The starting design is a nanobody modelled against a mostly helical surface of its target, an Acb2/Tad1 hairpin domain-containing protein.

Target sequence: MDNQHRQIKGYRELNQEEIDLMNEIKAKGEEMRDLIDRVRALAEQAPAEPDAREADHPMYWVRYADGSFRSGLMYLTRAVARPTSF

Starting nanobody: QVQLQESGGGLVQPGGSLRLSCAASGFTFDDYLMSWVRQAPGEGREWVSDIDGLGIVTFYADSVKGRFTIARDNVKNTLYLLMDSLKSDDTAVYYCARIEVGWDGFPDEEGIHWGQGTQVTVSS

All structures and outcomes described here are computed, and none comes from an experiment. Numbering is sequential along each chain and follows no antibody scheme.

The nanobody's CDR3 loop lays Trp103 against target helix residues including Met32, Phe69 and Leu73, while the backbones of its Val101 and Gly105 hydrogen-bond to target Arg70 and Thr77, respectively. Binder Asp31, Asp50 and Glu100 form salt bridges with target Arg63, Arg78 and Arg70, in that order. Binder Leu33 rests on target Met74, and framework Trp47 on target Phe86. Each variant is built from and compared with the baseline, the best design so far.

What happens with Asp50→Ser and Leu54→Met, both in CDR2?

Prediction: The pair is expected to enhance affinity and becomes the baseline. Position 50 gives up its salt bridge to target Arg78, and the serine only grazes target Phe86. Met54 lies against target Tyr64, as the leucine did. The salt bridge appears dispensable, but the contacts do not reveal which swap helps.

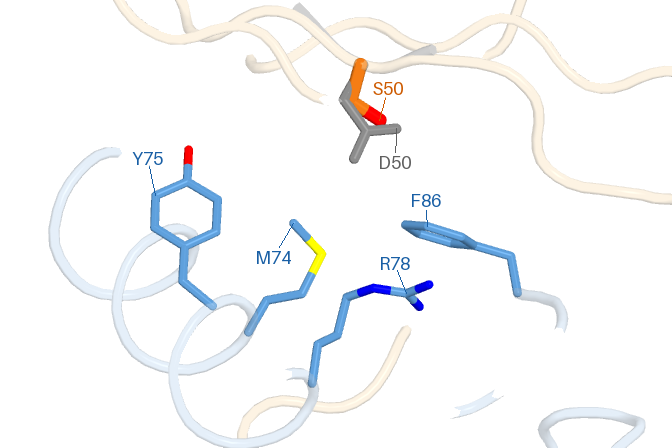
Asp50→Ser near target Arg78 and Phe86, with the old side chain gray, the new one orange and target residues blue. These views use one predicted model apiece and draw its polar contacts as dashes; some don't hold up in repeat predictions, and the text doesn't count them.

How does CDR3 respond to Gly105→Ala with Glu109→Asp?

Prediction: A large predicted loss, so the baseline stays. Gly105 hydrogen-bonds through its backbone to target Thr77, whereas Glu109 only brushes target Gln7. The variant cannot be placed reliably on the target. Even a methyl group may crowd the close approach at position 105, although the two swaps are not separated.

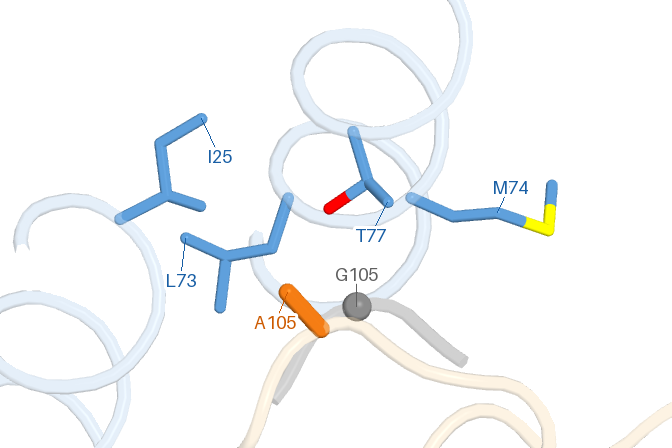
Gly105→Ala beside target Leu73, Met74 and Thr77.

What does Asp31→Pro do in CDR1?

Prediction: Predicted affinity increases, and Pro31 is carried forward. A salt bridge to target Arg63 gives way to packing against target Tyr64 and Gly67. Nearby, binder Thr28 and Asp30 now meet target Tyr60 and Tyr64, and binder Tyr32 hydrogen-bonds to target Asp66. This broader CDR1 contact may outweigh the packing that binder Met54 and Phe59 lose on target Tyr64 and Tyr75.

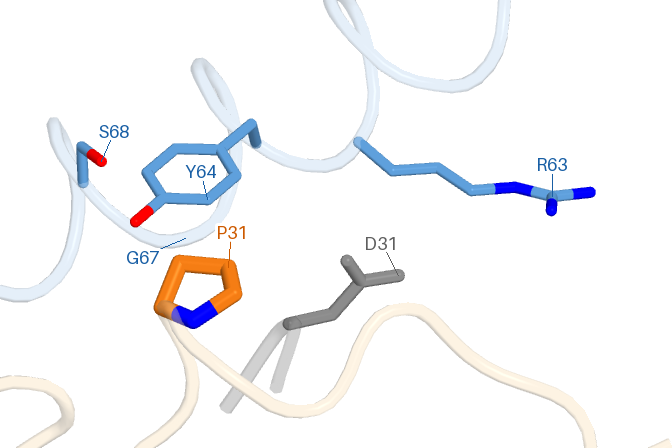
Asp31→Pro with target Arg63, Tyr64 and Gly67.

What if Phe59→Arg in CDR2 joins Gly105→Tyr and Phe106→Tyr in CDR3?

Prediction: This variant is expected to be a much weaker binder and is set aside. In the baseline, Phe59 covers target Met74, Arg78 and Phe86, Gly105 bonds to target Thr77, and Phe106 touches target His5 and Met22. No dependable pose emerges afterward. Charge repulsion near target Arg78 or a bulky ring in place of glycine could each be responsible.

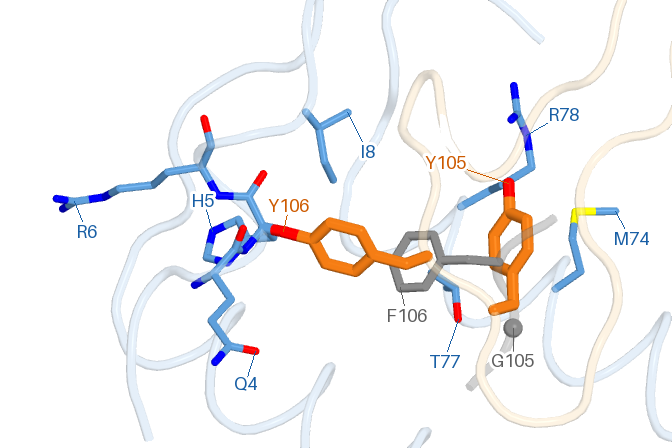
Gly105→Tyr and Phe106→Tyr near target His5, Met74 and Thr77.

How does Val101→Ser in CDR3 fare?

Prediction: Predicted affinity decreases sharply, and valine stays. Serine keeps the backbone hydrogen bond to target Arg70, still touches target Arg70 and Met74, and even adds a bond to that arginine's backbone. Elsewhere, hydrogen bonds from binder Tyr32 and Asp52 to target Asp66 and Tyr75 disappear. The site probably favors nonpolar bulk, which an extra hydrogen bond does not replace.

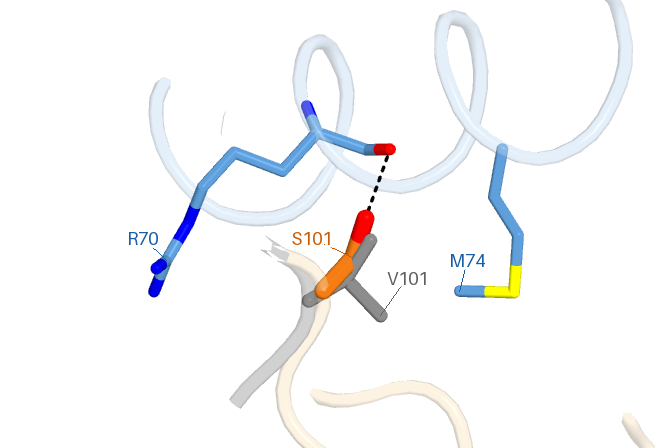
Val101→Ser against target Arg70 and Met74.

What comes of Gly105→Leu on its own?

Prediction: The swap is expected to reduce affinity greatly and is dropped. Where glycine holds the loop backbone against target Thr77, leucine leaves the nanobody without a credible placement. Here position 105 alone is responsible, perhaps because there is no room for a side chain or because the loop needs backbone angles that glycine adopts most easily.

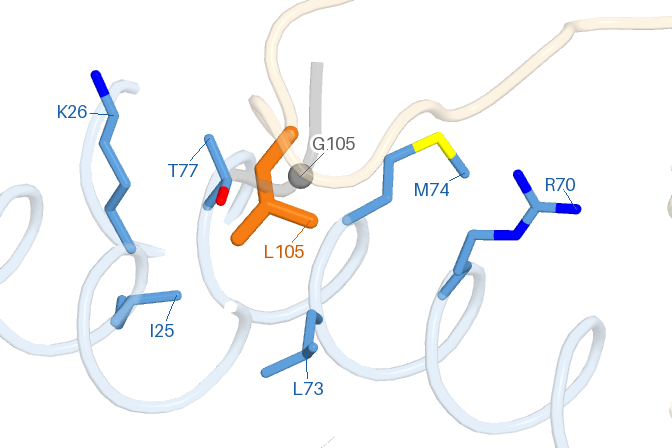
Gly105→Leu among target Ile25, Leu73, Met74 and Thr77.

What about Gly102→Thr, in the same loop?

Prediction: A predicted loss, leaving the baseline as it is. Glycine lightly touches target Arg70 and Leu73, and threonine retains only the faint Arg70 contact. Binder Tyr32 and Asp52 lose their hydrogen bonds to target Asp66 and Tyr75, suggesting that a branched side chain here disturbs how the other loops sit.

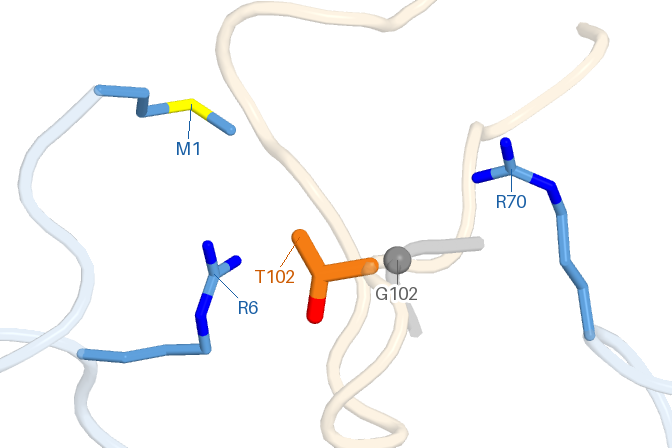
Gly102→Thr with target Met1, Arg6 and Arg70.

What is the effect of Phe59→Met in CDR2?

Prediction: Predicted affinity is about the same, and Phe59 is retained. Methionine still lies against target Arg78 and Phe86 but no longer against target Met74, and binder Glu100 loses its salt bridge to target Arg70. A flexible nonpolar side chain seems able to stand in for the ring.

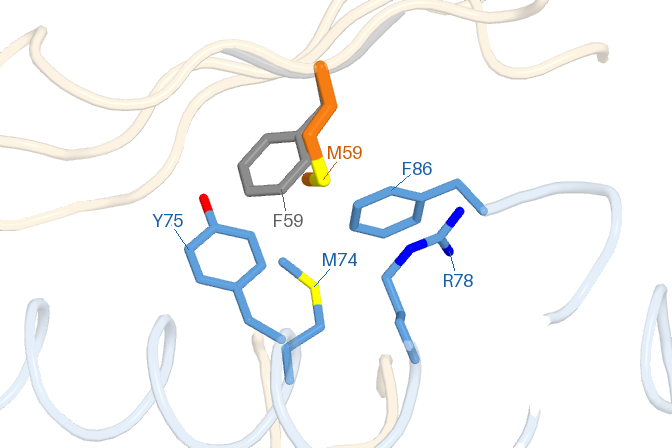
Phe59→Met near target Met74, Arg78 and Phe86, with the old binder laid onto the new pose.

What follows from Trp103→Pro in CDR3?

Prediction: Modelled affinity falls steeply, so tryptophan stays. Its large ring contacts target Gly29, Met32, Arg33 and Ile36 on one helical stretch and Asp66, Phe69, Arg70 and Leu73 on another. With proline, no trustworthy complex is found. Proline could cover little of that surface and may also distort the loop.

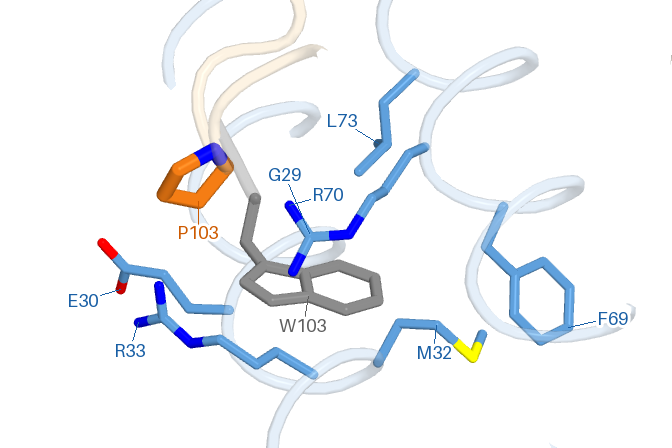
Trp103→Pro amid target Met32, Arg33, Phe69 and Leu73.

How do Leu33→Trp, Val57→Thr and Val101→Ile, one in each CDR, perform together?

Prediction: The variant is expected to be a stronger binder, and all three swaps enter the baseline. Trp33 keeps leucine's contacts with target Met74 and Phe86 and adds target Tyr75. Ile101 preserves valine's backbone bond to target Arg70 and its packing on target Arg70 and Met74, while position 57 loses a faint touch on target Tyr75. Binder Pro107 also settles on target Met74. Fuller nonpolar coverage around that methionine is a plausible reason, though this variant cannot single out one swap.

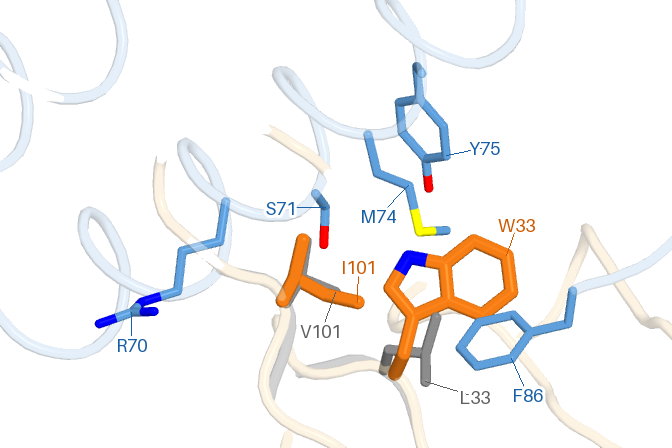
Leu33→Trp and Val101→Ile around target Arg70, Met74, Tyr75 and Phe86.

What happens when CDR3 takes both Gly102→Met and Gly105→Met?

Prediction: A large predicted loss, and neither swap is kept. The baseline has Gly102 skimming target Arg70 and Leu73 and Gly105 bonded to target Thr77, but the variant's position is uncertain. The result fits the earlier single swaps, which suggest that both sites accommodate added bulk poorly.

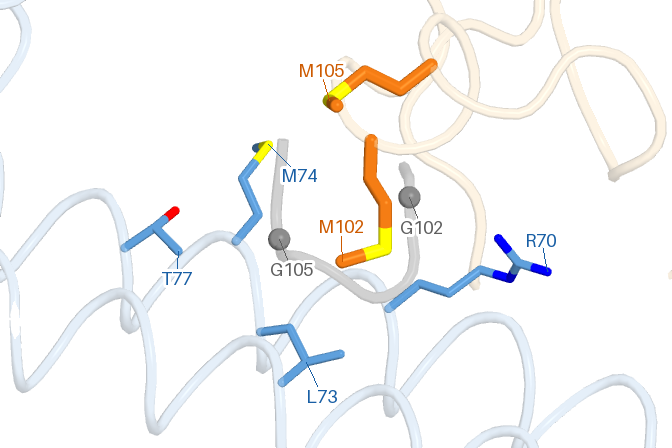
Gly102→Met and Gly105→Met near target Arg70, Leu73 and Thr77, with the variant laid onto the earlier design's pose.

Where do Trp33→Phe in CDR1 and Glu109→Thr in CDR3 lead?

Prediction: Little change in affinity is expected, and the baseline stands. Phe33 covers target Met74, Tyr75 and Phe86 as tryptophan does, and also meets target Ser71. Thr109 gives up glutamate's contacts with target Asn3 and Arg6. Unless the swaps offset each other, either aromatic ring serves at position 33 and the contacts at 109 matter little.

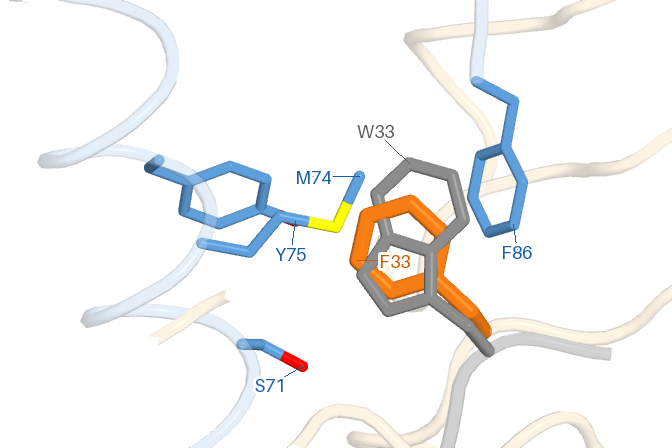
Trp33→Phe against target Ser71, Met74, Tyr75 and Phe86.

What results from Pro31→Gly in CDR1 with Glu100→Arg and Asp104→Phe in CDR3?

Prediction: The combination is expected to reduce affinity severely and is discarded. Baseline Pro31 rests on target Tyr64 and Gly67 and makes a backbone hydrogen bond to target Ser71, Glu100 pairs with target Arg70, and Asp104 lies against target Lys26. The variant has no well-defined pose. Removing two negative charges beside basic target residues, and making one of those sites positive, is a likely cause, but the glycine may contribute too.

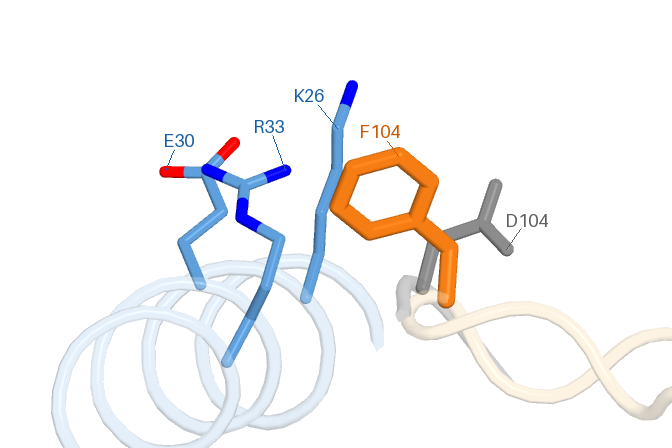
Asp104→Phe near target Lys26, Glu30 and Arg33.

What does Pro31→Asp do in the current baseline?

Prediction: A predicted gain, and Asp31 is carried forward. The salt bridge to target Arg63 returns and binder Trp47 picks up target Ser85, while proline's contacts go, along with those that binder Thr28, Asp30 and Tyr32 had gained. The opposite swap is also a predicted gain in the earlier design, before positions 33, 57 and 101 change. The preference may therefore depend on the surrounding residues, though the contacts do not fully explain the reversal.

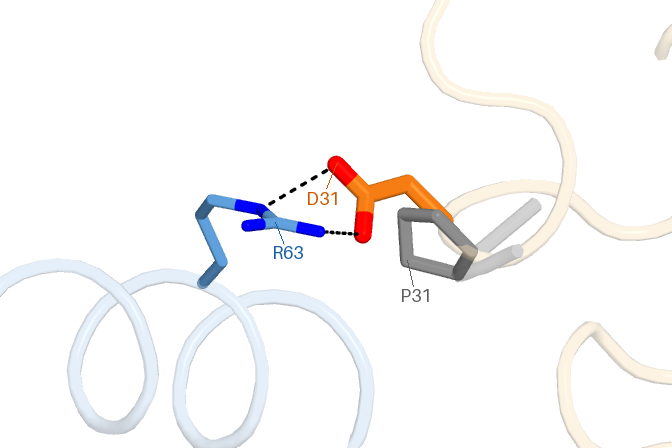
Pro31→Asp beside target Arg63, with the old binder laid onto the new pose.

How does the design respond to Trp103→Arg?

Prediction: A far weaker binder is expected, so Trp103 remains. Tryptophan's broad contact with target Met32, Phe69, Leu73 and their neighbors gives way to a complex that cannot be modelled with confidence. Arginine is long but charged, and probably suits neither this nonpolar patch nor the flanking target Arg33 and Arg70.

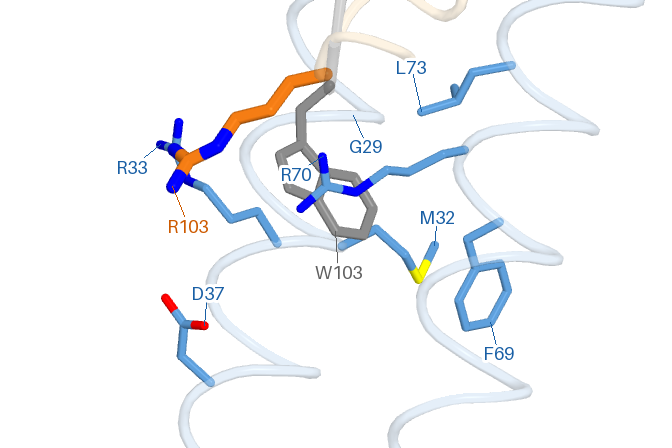
Trp103→Arg among target Met32, Arg33, Phe69 and Arg70, with the variant laid onto the earlier design's pose.

What if CDR1 takes Trp33→Leu alone?

Prediction: Predicted affinity decreases markedly, and tryptophan is kept. Leucine still touches target Met74 and Phe86 but lacks the packing on target Tyr75 and the hydrogen bond to target Ser71. Binder Pro107 leaves target Met74, and new contacts from binder Phe59 to target Met74 and Tyr75 apparently do not compensate. This isolates Trp33 as an important contributor in the current baseline.

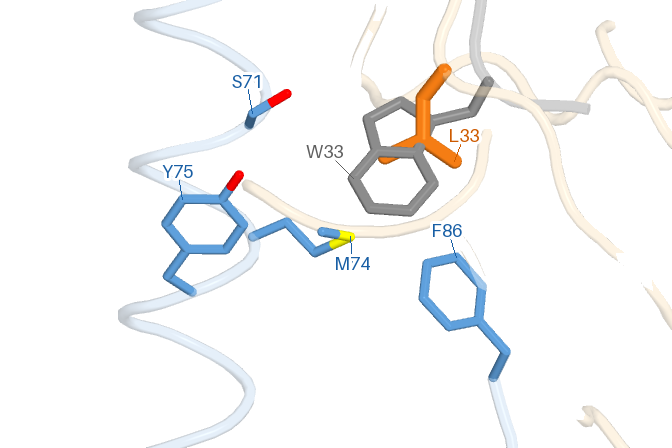
Trp33→Leu with target Ser71, Met74, Tyr75 and Phe86.

What do Ile99→Val and Pro107→Gly do to CDR3?

Prediction: The result is a large predicted loss, and the baseline is unchanged. The shorter Val99 no longer holds contact with target Phe86. Gly107 only skims target Met74, where proline presses on both that residue and target Phe86. Binder Glu100 also loses its salt bridge to target Arg70. Thinner packing and a floppier loop may both play a part.

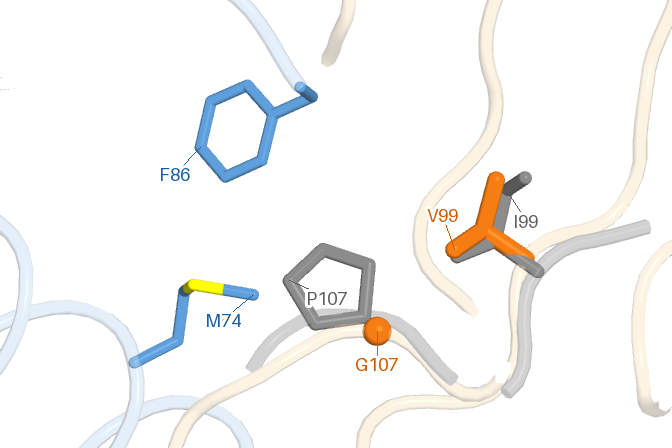
Ile99→Val and Pro107→Gly near target Met74 and Phe86.

How does Trp33→Met in CDR1 turn out?

Prediction: The swap is expected to reduce affinity substantially and is not adopted. Methionine keeps only target Met74, losing target Ser71, Tyr75 and Phe86. The nanobody shifts, bringing its Phe59 onto target Tyr75 but taking its Trp47 off target Ser85 and its Pro107 off target Met74. Alongside the leucine and phenylalanine results, this suggests that position 33 needs an aromatic ring as well as nonpolar character.

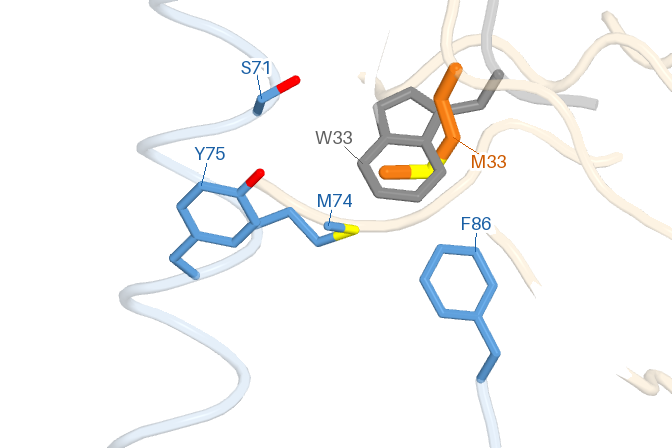
Trp33→Met beside target Ser71, Met74, Tyr75 and Phe86.

The best design overall carries Leu33→Trp, Asp50→Ser, Leu54→Met, Val57→Thr and Val101→Ile, with position 31 back at aspartate. It is expected to be a much stronger binder than the starting nanobody, and its interface is modelled with confidence.

Final nanobody: QVQLQESGGGLVQPGGSLRLSCAASGFTFDDYWMSWVRQAPGEGREWVSSIDGMGITTFYADSVKGRFTIARDNVKNTLYLLMDSLKSDDTAVYYCARIEIGWDGFPDEEGIHWGQGTQVTVSS

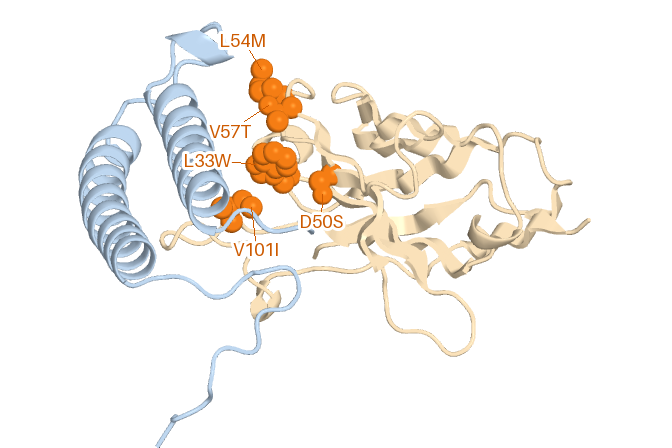
The whole final complex, with the target pale blue, the binder pale orange and side chains that differ from the start as orange spheres.

What does this target want from a binder?

The predictions favor two aromatic anchors: tryptophan at binder position 103, against target Met32, Phe69 and Leu73, and tryptophan or perhaps phenylalanine at position 33, across target Met74, Tyr75 and Phe86. Around them they favor nonpolar packing on target Met74 and Phe86, supplied by valine or isoleucine at binder position 101, by Ile99 and Pro107 as a pair, and by phenylalanine or methionine at 59. Glycine is preferred at 102 and especially at 105, where the backbone bonds to target Thr77.

Acidic binder residues at 31, 100 and 104 face target Arg63, Arg70 and Lys26, although the choice at 31 varies with context and the other two are never tested alone. The predictions argue against adding side chains to the two CDR3 glycines, replacing either anchor with a nonaromatic residue, trading nonpolar bulk at 101 for a small polar group and, more tentatively, placing positive charge beside the target's arginines.